The starting design is a 94-residue minibinder that lays two helices against cytidylate kinase from Thermodesulfobacteriota. Every structure and outcome here is a model's prediction, and none is a laboratory measurement.

Target sequence: MPENITITISRQMGSGGSHIGQKLASNLGFKYVDREIVRQVANHLKEEESLLMERDERVMSPWERILNAFSLCAPETGHVPPVRPLLDEDLFAVEAMIIRKIASHGSAVIVGRGAFHILEKHPGLIKVFLHASPEFRIRRVMDIFHITDYEKAKILTENSDKQRGKFIKSIARIEWMNTTNYHLSIDTGVVGFTDACEMILRRARSMLANP

Starting design: MAKKKKKKKKSEDQRPFLLQLLNQLEFILSILKDILKEDLSSSDGDDDEDEEPKRLIQIVKELKKVAKKMKKELEAEGDDDDDDDDEDDFFDDD

The predicted pose of the binder on its target:
């Protein structure tokens, strides 16, 4: 029986995680999931449950709910998603449940902090960490989010990575950039996105070929 | 020939991203619906807890329907909206 293969991508902001993750999913025929969207869905439902308890008749239209979730998770539109503060244990439990169900449902590429830890006991896991020099990442953030102020992009990039490190430390008590946490650690600024994707594809295809 | 930075068309440049986002959303909502249904089937006589999961399941179903509808609209825009825009046929009366 072939097992599901799950590729988790942890990354420094601006190192190409979403791009590489989407290319991996497309090439392998896997589902692509950004963990931040999972978080926003879970958070939206938690807020809806609270609103329903207070105001039964003020349920937003389904369209407005989608737009609210969408507007918070649109990194390609020039909106920079805010880094949420520290761990909400109830929200994290729901996110982890969704992530585990995704991994058991079928093969997937999951981009986002903490997925490698949530799934560390799942069979068929490929844990990937993507990084690049600060200059490479800041310039890429400027391009993707249409930020013309270099210092603004630098602060955003550094704060995002700091919050990712704090999050991982709070749930797993490890340093998130330690290469021993992962099966593959790739400097995408040096090897390029195409070669980084091919390295990960080779590992995934090798696992698929070993029944 | 001078290469120049093209003005970004926010709505047009964002269509593939929006479709990707809606695909993810639809999939995640489907997963969440399955989780909620599993909770419901494991509780068999407790009436009070059944009400809350049923309401959440209905909200998830409505969100999936909206995401699917938006996805179809975006695919039609990129796919051949222009086939339905035979404006030459509509304006040949003059």
């Amino acid at each position: 029986m072939p097992e599901n293969i799950t590729i988790t991508i942890s990354r420094q902001m601006g190192s190409g995680g979403s791009h590489i993750g989407q290319k991996l999913a497309s090439n392998l025929g896997f589902k692509y999931v950004d963990r931040e969207i999972v978080r926003q869905v879970a958070n939206h439902l938690k807020e809806e449950e609270s609103l329903l308890m207070e105001r039964d008749e003020r349920v937003m239209s389904p369209w407005e709910r989608i737009l609210n979730a969408f507007s918070l998770c649109a990194p390609e539109t020039g909106h920079v998603p805010p880094v949420r503060p520290l761990l909400d244990e109830d929200l994290f439990a729901v996110e982890a449940m969704i992530i585990r169900k995704i991994a058991s449902h079928g093969s997937a590429v999951i981009v986002g902090r903490g997925a490698f830890h949530i799934l560390e006991k799942h069979p068929g896991l490929i844990k990937v960490f993507l990084h690049a020099s600060p200059e490479f990442r800041i310039r890429r953030v400027m391009d993707i989010f249409h930020i013309t102020d270099y210092e603004k992009a630098k602060i955003l990039t550094e704060n995002s990575d700091k919050q990712r490190g704090k999050f991982i430390k709070s749930i797993a008590r490890i340093e998130w950039m330690n290469t021993t946490n992962y099966h593959l650690s790739i400097d995408t600024g040096v090897v390029g996105f195409t070669d980084a994707c091919e390295m990960i594809l080779r590992r995934a295809r090798s696992m698929l070929a070993n029944p | 020939m001078a290469k120049k930075k093209k003005k970004k068309k926010k709505s047009e440049d964002q269509r593939p991203f929006l479709l990707q986002l809606l695909n993810q959303l639809e999939f995640i909502l489907s997963i969440l619906k399955d989780i909620l249904k599993e909770d419901l089937s494991s509780s068999d006589g407790d009436d009070d807890e059944d009400e809350e999961p049923k309401r959440l399941i209905q909200i998830v179903k409505e969100l999936k329907k909206v995401a699917k509808k938006m996805k179809k609209e975006l695919e039609a825009e990129g796919d051949d909206d222009d086939d339905d825009d035979d404006e030459d046929d509509f304006f040949d009366d003059d």

Binder helix 1 makes most of the contact. Its F17, L21 and L25 lie against a patch that includes target I37, I66 and F70, while its Q24 hydrogen-bonds to the backbone of target D34. Further along, binder F27, I28, I31, L32 and I35 meet a largely hydrophobic surface that includes target V33, V41, L45, I98 and I102, and binder E38 forms a salt bridge with target K101. On helix 2, binder V60 touches target L45, and L63, V66 and M70 gather around target P62, W63 and I66. Binder E52 sits near the like-charged target E49.

Each trial makes one or more replacements in the binder and is compared with the incumbent, the best design so far.

Q: Trial 1 makes L29→Y in helix 1 and D88→E in a loop. How does it compare with the starting design?

A: Predicted binding is stronger. Binder L29 only grazes target V41, whereas the larger tyrosine ring rests against it. The binder also resettles, and its Q24 picks up target V33. Position 88 has no lasting target contact with either side chain, so the tyrosine is the likelier cause, though the two are not tested apart. Both replacements are carried forward.

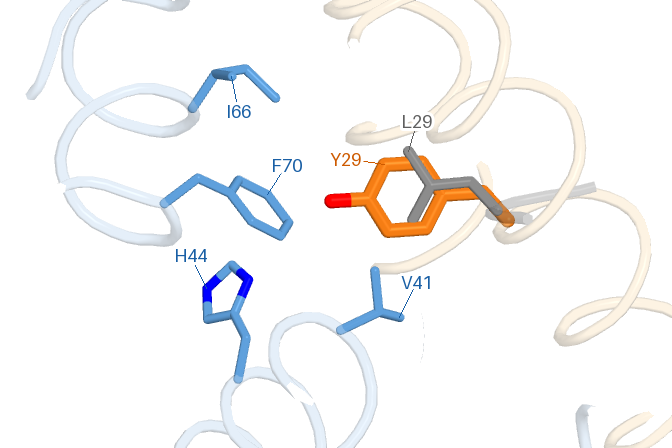
L29→Y with target V41, H44, I66 and F70, showing the old side chain in gray, the new in orange and target residues in blue. Each close-up shows one of several predicted models, with close polar atoms joined by dashes; the description keeps to bonds found in a majority of the models.

Q: What does F27→H, in helix 1, do in trial 2?

A: Predicted affinity falls sharply. Binder F27 lies against target K31, V33, I102 and H105, and with histidine there the model cannot place the binder with confidence. Histidine is also a flat ring, but smaller and more polar, which probably suits the valine and isoleucine poorly. F27 stays.

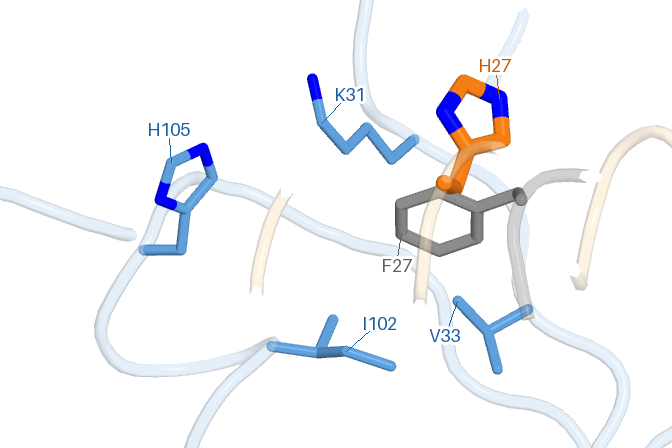
F27→H with target K31, V33, I102 and H105.

Q: Trial 3 tries Q20→S, earlier in the same helix. What happens?

A: The prediction is about level with the incumbent. Binder Q20 leans on target Q22 and Y32, which the short serine hardly reaches, and a contact between binder K10 and target H146 disappears. These contacts seem to count for little. The incumbent stays.

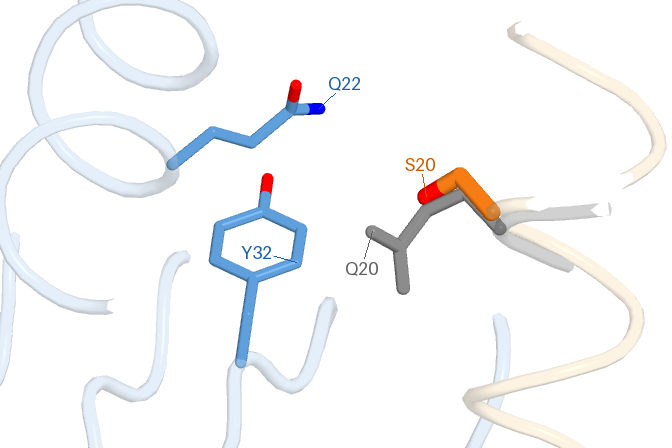
Q20→S beside target Q22 and Y32.

Q: In trial 4, helix 2 receives E49→D. How does the design fare?

A: Predicted affinity is essentially unchanged. The replacement shortens the side chain and keeps its negative charge, and neither version is in regular contact with the target. It is not adopted.

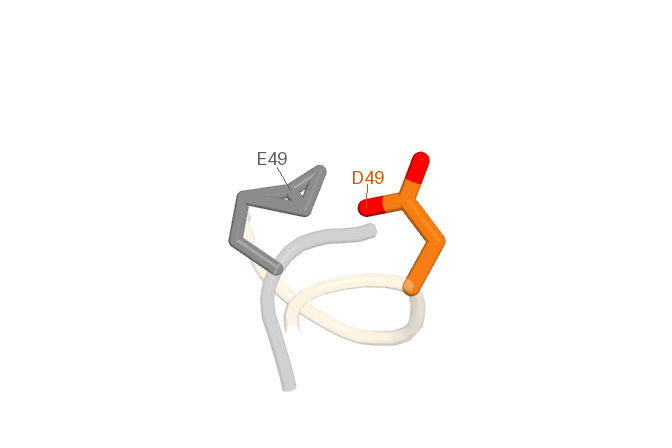
E49→D, with no target residue near enough to be drawn.

Q: Trial 5 combines Q20→S with L36→Y, both in helix 1. What is the result?

A: The pair comes out far behind in the prediction. Serine again loosens the contact with target Q22 and Y32, and binder K10 again leaves target H146, but that cost little in trial 3. Suspicion therefore falls on L36→Y, alone or in combination. The binder moves, yet neither leucine nor tyrosine at 36 holds a target contact, so the contacts do not explain the drop. Both replacements are discarded.

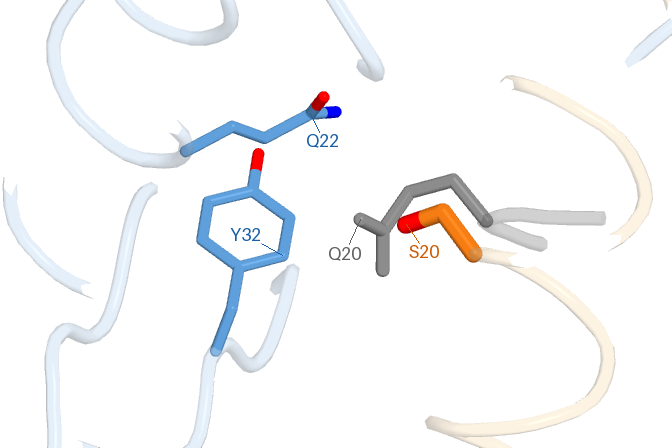
Q20→S, one of the two replacements, with target Q22 and Y32.

Q: Trial 6 pairs D39→E in helix 1 with P53→L in helix 2. Where does it land?

A: This design is more likely to bind, by the model. Neither position engages the target consistently before or after, although the binder repositions and its K10 loses target H146. The contacts offer no explanation. Leucine and glutamate generally suit helices better than proline and aspartate, so steadier helices are a plausible reason, but neither replacement can be credited alone. Both join the incumbent.

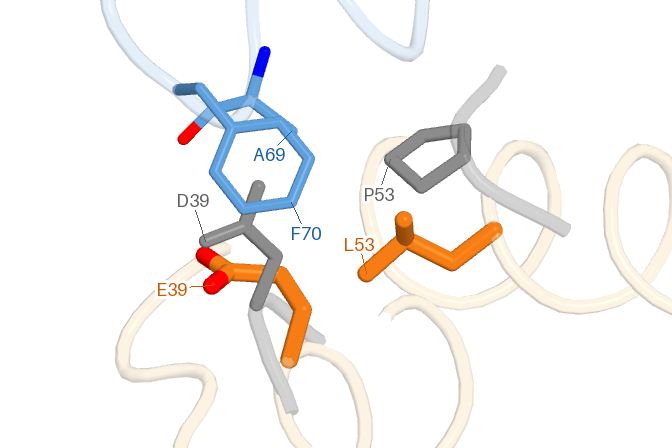
D39→E and P53→L, with target A69 and F70.

Q: What follows from I31→M, in helix 1, in trial 7?

A: Predicted binding is much weaker. Binder I31 nestles against target K101, I102 and H105, while the methionine variant has no reliable placement on the target. Both side chains are hydrophobic, so the site may need the compact, branched shape of isoleucine more than a long, flexible chain. I31 is retained.

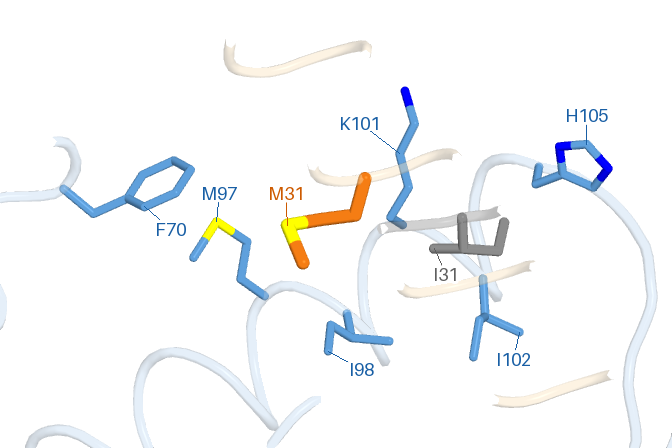
I31→M, laid onto the earlier design's pose, with target F70, M97, I98, K101, I102 and H105.

Q: Trial 8 makes D94→E at the binder's C-terminal end. What is the outcome?

A: The model sees no real difference in likelihood of binding. The binder's position changes, but this loop residue stays acidic and forms no persistent contact with the target in either form. The incumbent stands.

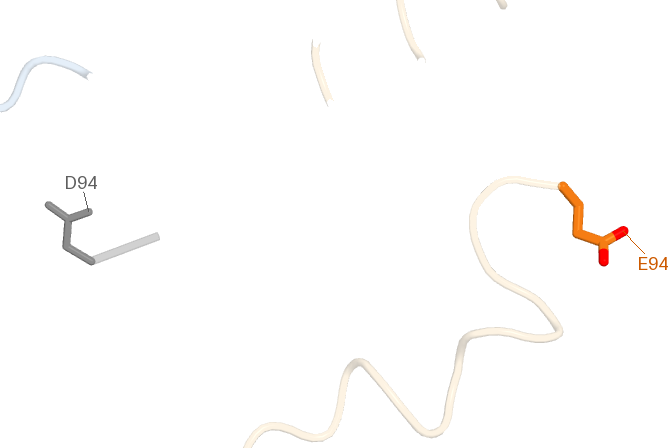
D94→E, with the old binder laid onto the new pose and no target residue close enough to show.

Q: How does the design respond to E52→M, in helix 2, in trial 9?

A: Predicted affinity rises. In the incumbent, binder E52 has no stable partner on the target, whereas methionine reaches target E49, L52 and M53. The binder adjusts, and its L56 gains target L45. An uncharged, flexible side chain probably suits this mix of hydrophobic and acidic residues better than glutamate, which lay near the like charge of target E49 in the starting design. M52 is carried forward.

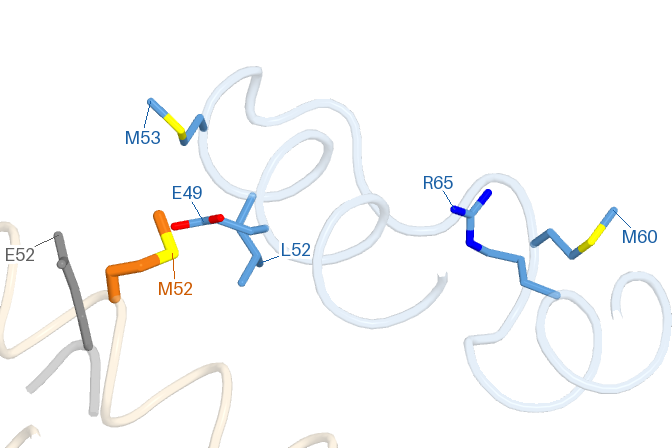
E52→M with target E49, L52, M53, M60 and R65.

Q: Trial 10 brings I35→M in helix 1 and D92→G in a loop. How does it compare?

A: It comes out behind in the prediction. Binder I35 touches target M97, I98 and K101, and methionine lets go of I98. As the binder moves, its R55 and I59 gain target L45, and I59 also gains H44. However, binder L25 loses target F70, and binder I28 and Y29 lose target V41. Position 92 makes no sustained contact either way, so a poorer fit along helix 1 is the likelier cause, though I35→M is not isolated. Neither replacement is kept.

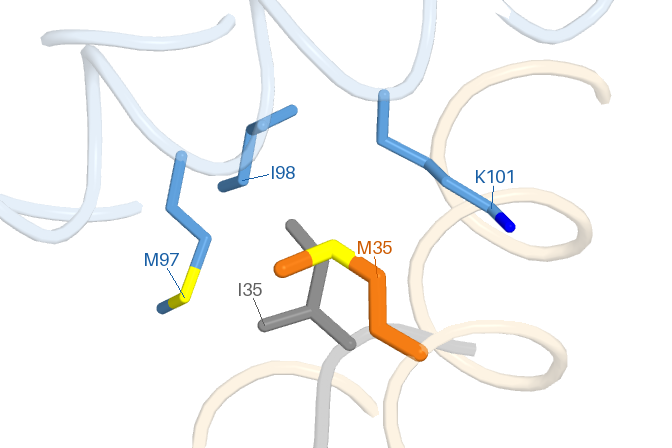
I35→M with target M97, I98 and K101.

Q: In trial 11, Y29→R in helix 1 comes with D93→E in a loop. What does the model predict?

A: The design is much less likely to bind, by the model. Binder Y29 rests on target V41, while arginine finds no lasting partner, and position 93 has none before or after. In the altered arrangement, binder L25, L32 and M52 lose target F70, L45 and L52, respectively. Binder F17 gains target F70, I59 gains target H44, and binder D34 hydrogen-bonds to target H105, evidently without making up the loss. A charged side chain is probably a poor neighbour for valine, although the loop replacement cannot be ruled out. The incumbent is unchanged.

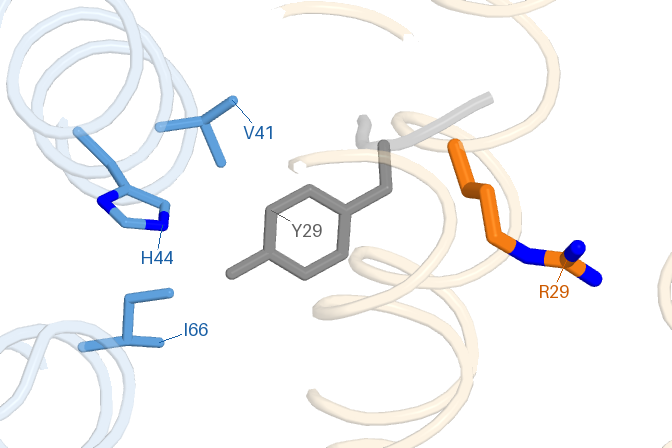
Y29→R with target V41, H44 and I66.

Q: Trial 12 applies F27→H to the present incumbent. What happens on this background?

A: Predicted binding is far weaker. As in trial 2, phenylalanine's contacts with target K31, V33, I102 and H105 give way to a complex that the model cannot settle on. The repeat strengthens the inference that this spot needs a nonpolar ring. F27 remains.

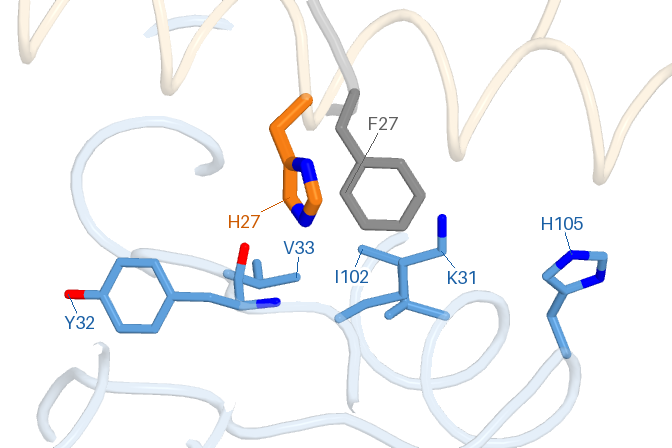
F27→H among target K31, Y32, V33, I102 and H105.

Q: Trial 13 makes L36→Y alone, in helix 1. What is its effect?

A: Predicted affinity falls. Unlike binder L36, the tyrosine here reaches target L45. But the binder shifts, with its M52 losing target M53 and its L56 losing target E48. Together with trial 5, this suggests that the bulky ring disturbs how the binder sits, whether or not it touches the target. L36 is kept.

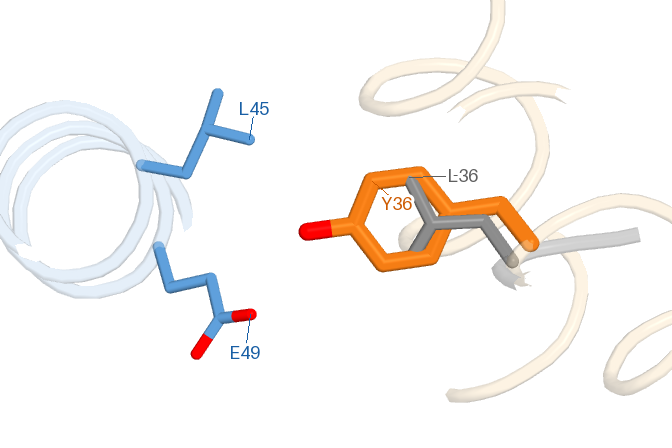
L36→Y with target L45 and E49.

Q: How does Q20→S, in helix 1, fare against the present incumbent in trial 14?

A: The two are roughly tied in the prediction. Binder Q20 now leans on target Y32, and serine only brushes Y32 and Q22. Binder L56 also loses target L45, at no evident cost. Position 20 again appears to tolerate a small side chain, and the incumbent stays.

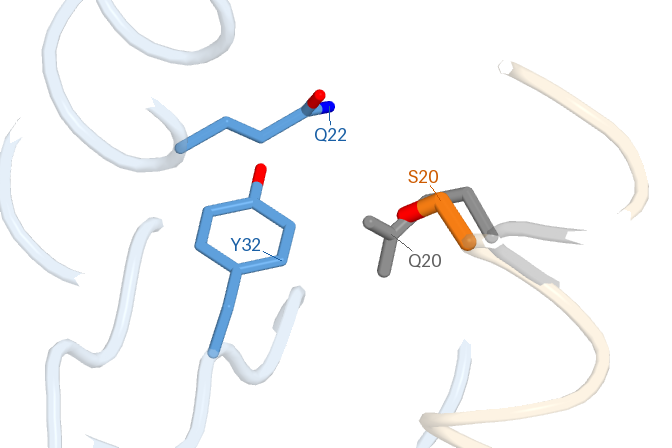
Q20→S next to target Q22 and Y32.

Q: Trial 15 returns to E49→D, in helix 2, which now carries M52 and L53. What results?

A: Predicted binding is about the same. Even with the nearby changes, neither acidic side chain at binder position 49 engages the target consistently. The replacement is left out.

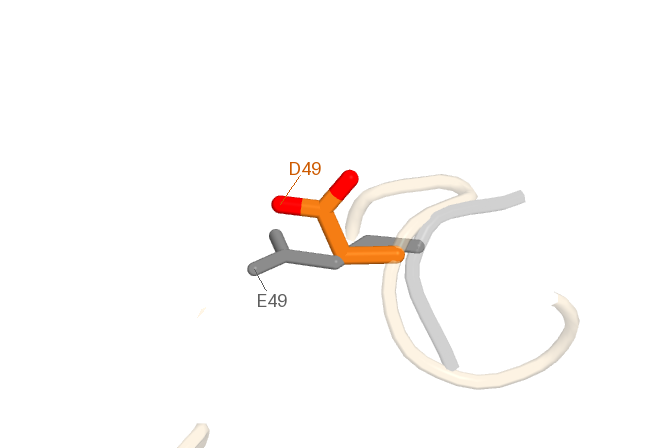
E49→D, with no target residue within drawing range.

Q: Trial 16 joins L25→A in helix 1 to L56→Y in helix 2. How do they do?

A: Predicted affinity drops steeply. Binder L25 lies against target I37 and F70, whereas alanine only skims I37. Binder L56 meets target L45, E48, E49 and L52, and tyrosine keeps just L45 and E49. Binder M52 and R55 also lose target L52, while I59 moves from target P62 to L52. Alanine may be too small for one site and tyrosine too bulky for the other, but their shares cannot be separated. Both leucines stay.

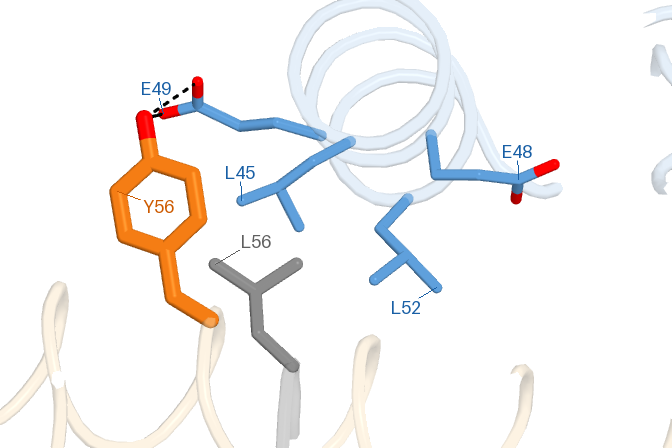
L56→Y with target L45, E48, E49 and L52.

Q: What comes of D48→P, in helix 2, in trial 17?

A: The variant finishes far behind in the prediction. Neither residue at binder position 48 holds onto the target, but the binder sits differently. Its Y29 loses target V41, and its M52 loses target L52 and M53. Binder I59 gains target L45, while binder E62 comes near the like-charged target E48. Proline restricts the backbone and lacks an amide hydrogen, so it may distort this end of helix 2. It is not adopted.

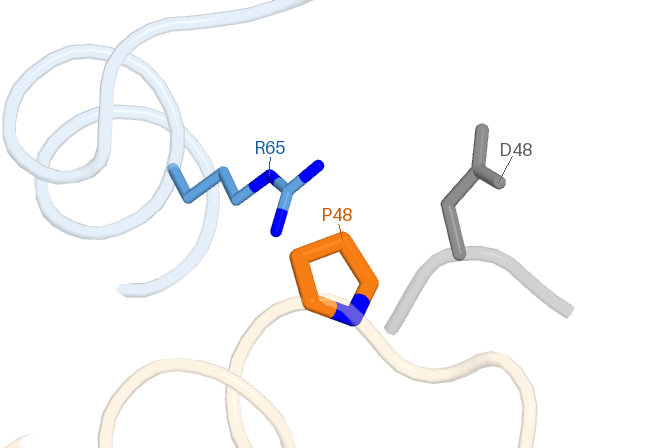
D48→P near target R65, with the old binder laid onto the new pose.

The best design overall is the one from trial 9, carrying L29→Y, D39→E, E52→M, P53→L and D88→E. Its predicted binding is much stronger than that of the starting design, and the model is confident of its interface.

Final design: MAKKKKKKKKSEDQRPFLLQLLNQLEFIYSILKDILKEELSSSDGDDDEDEMLKRLIQIVKELKKVAKKMKKELEAEGDDDDDDDDEEDFFDDD

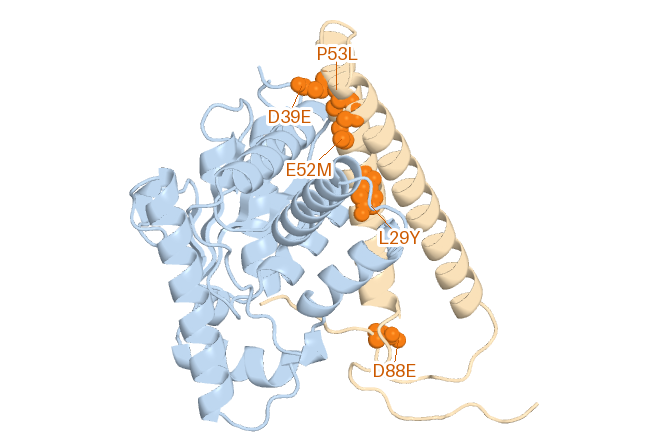
The whole final complex, with the target in pale blue, the binder in pale orange and side chains that differ from the start as orange spheres.

Against this target, the predictions favor a closely fitted hydrophobic face on helix 1. The clearest preferences are for phenylalanine at binder position 27, against target V33 and I102, and branched isoleucine at 31, against target K101, I102 and H105. Paired trials also point to leucine at 25 for target I37 and F70, tyrosine at 29 for target V41, and isoleucine at 35 for target I98. Binder L21, I28 and L32 complete this face, with the Q24 hydrogen bond and E38 salt bridge as polar supports, though none of these is varied.

On helix 2, the predictions favor methionine at binder position 52, reaching target L52 and M53, and probably leucine at 56 beside it. Binder L63, V66 and M70, also untested, cover target W63. Shortening binder Q20 or swapping acidic residues at 49 and 94 makes little predicted difference. The choices to avoid are histidine at 27, methionine at 31, tyrosine at 36 and proline at 48, and, with less certainty, alanine at 25, arginine at 29, methionine at 35 and tyrosine at 56.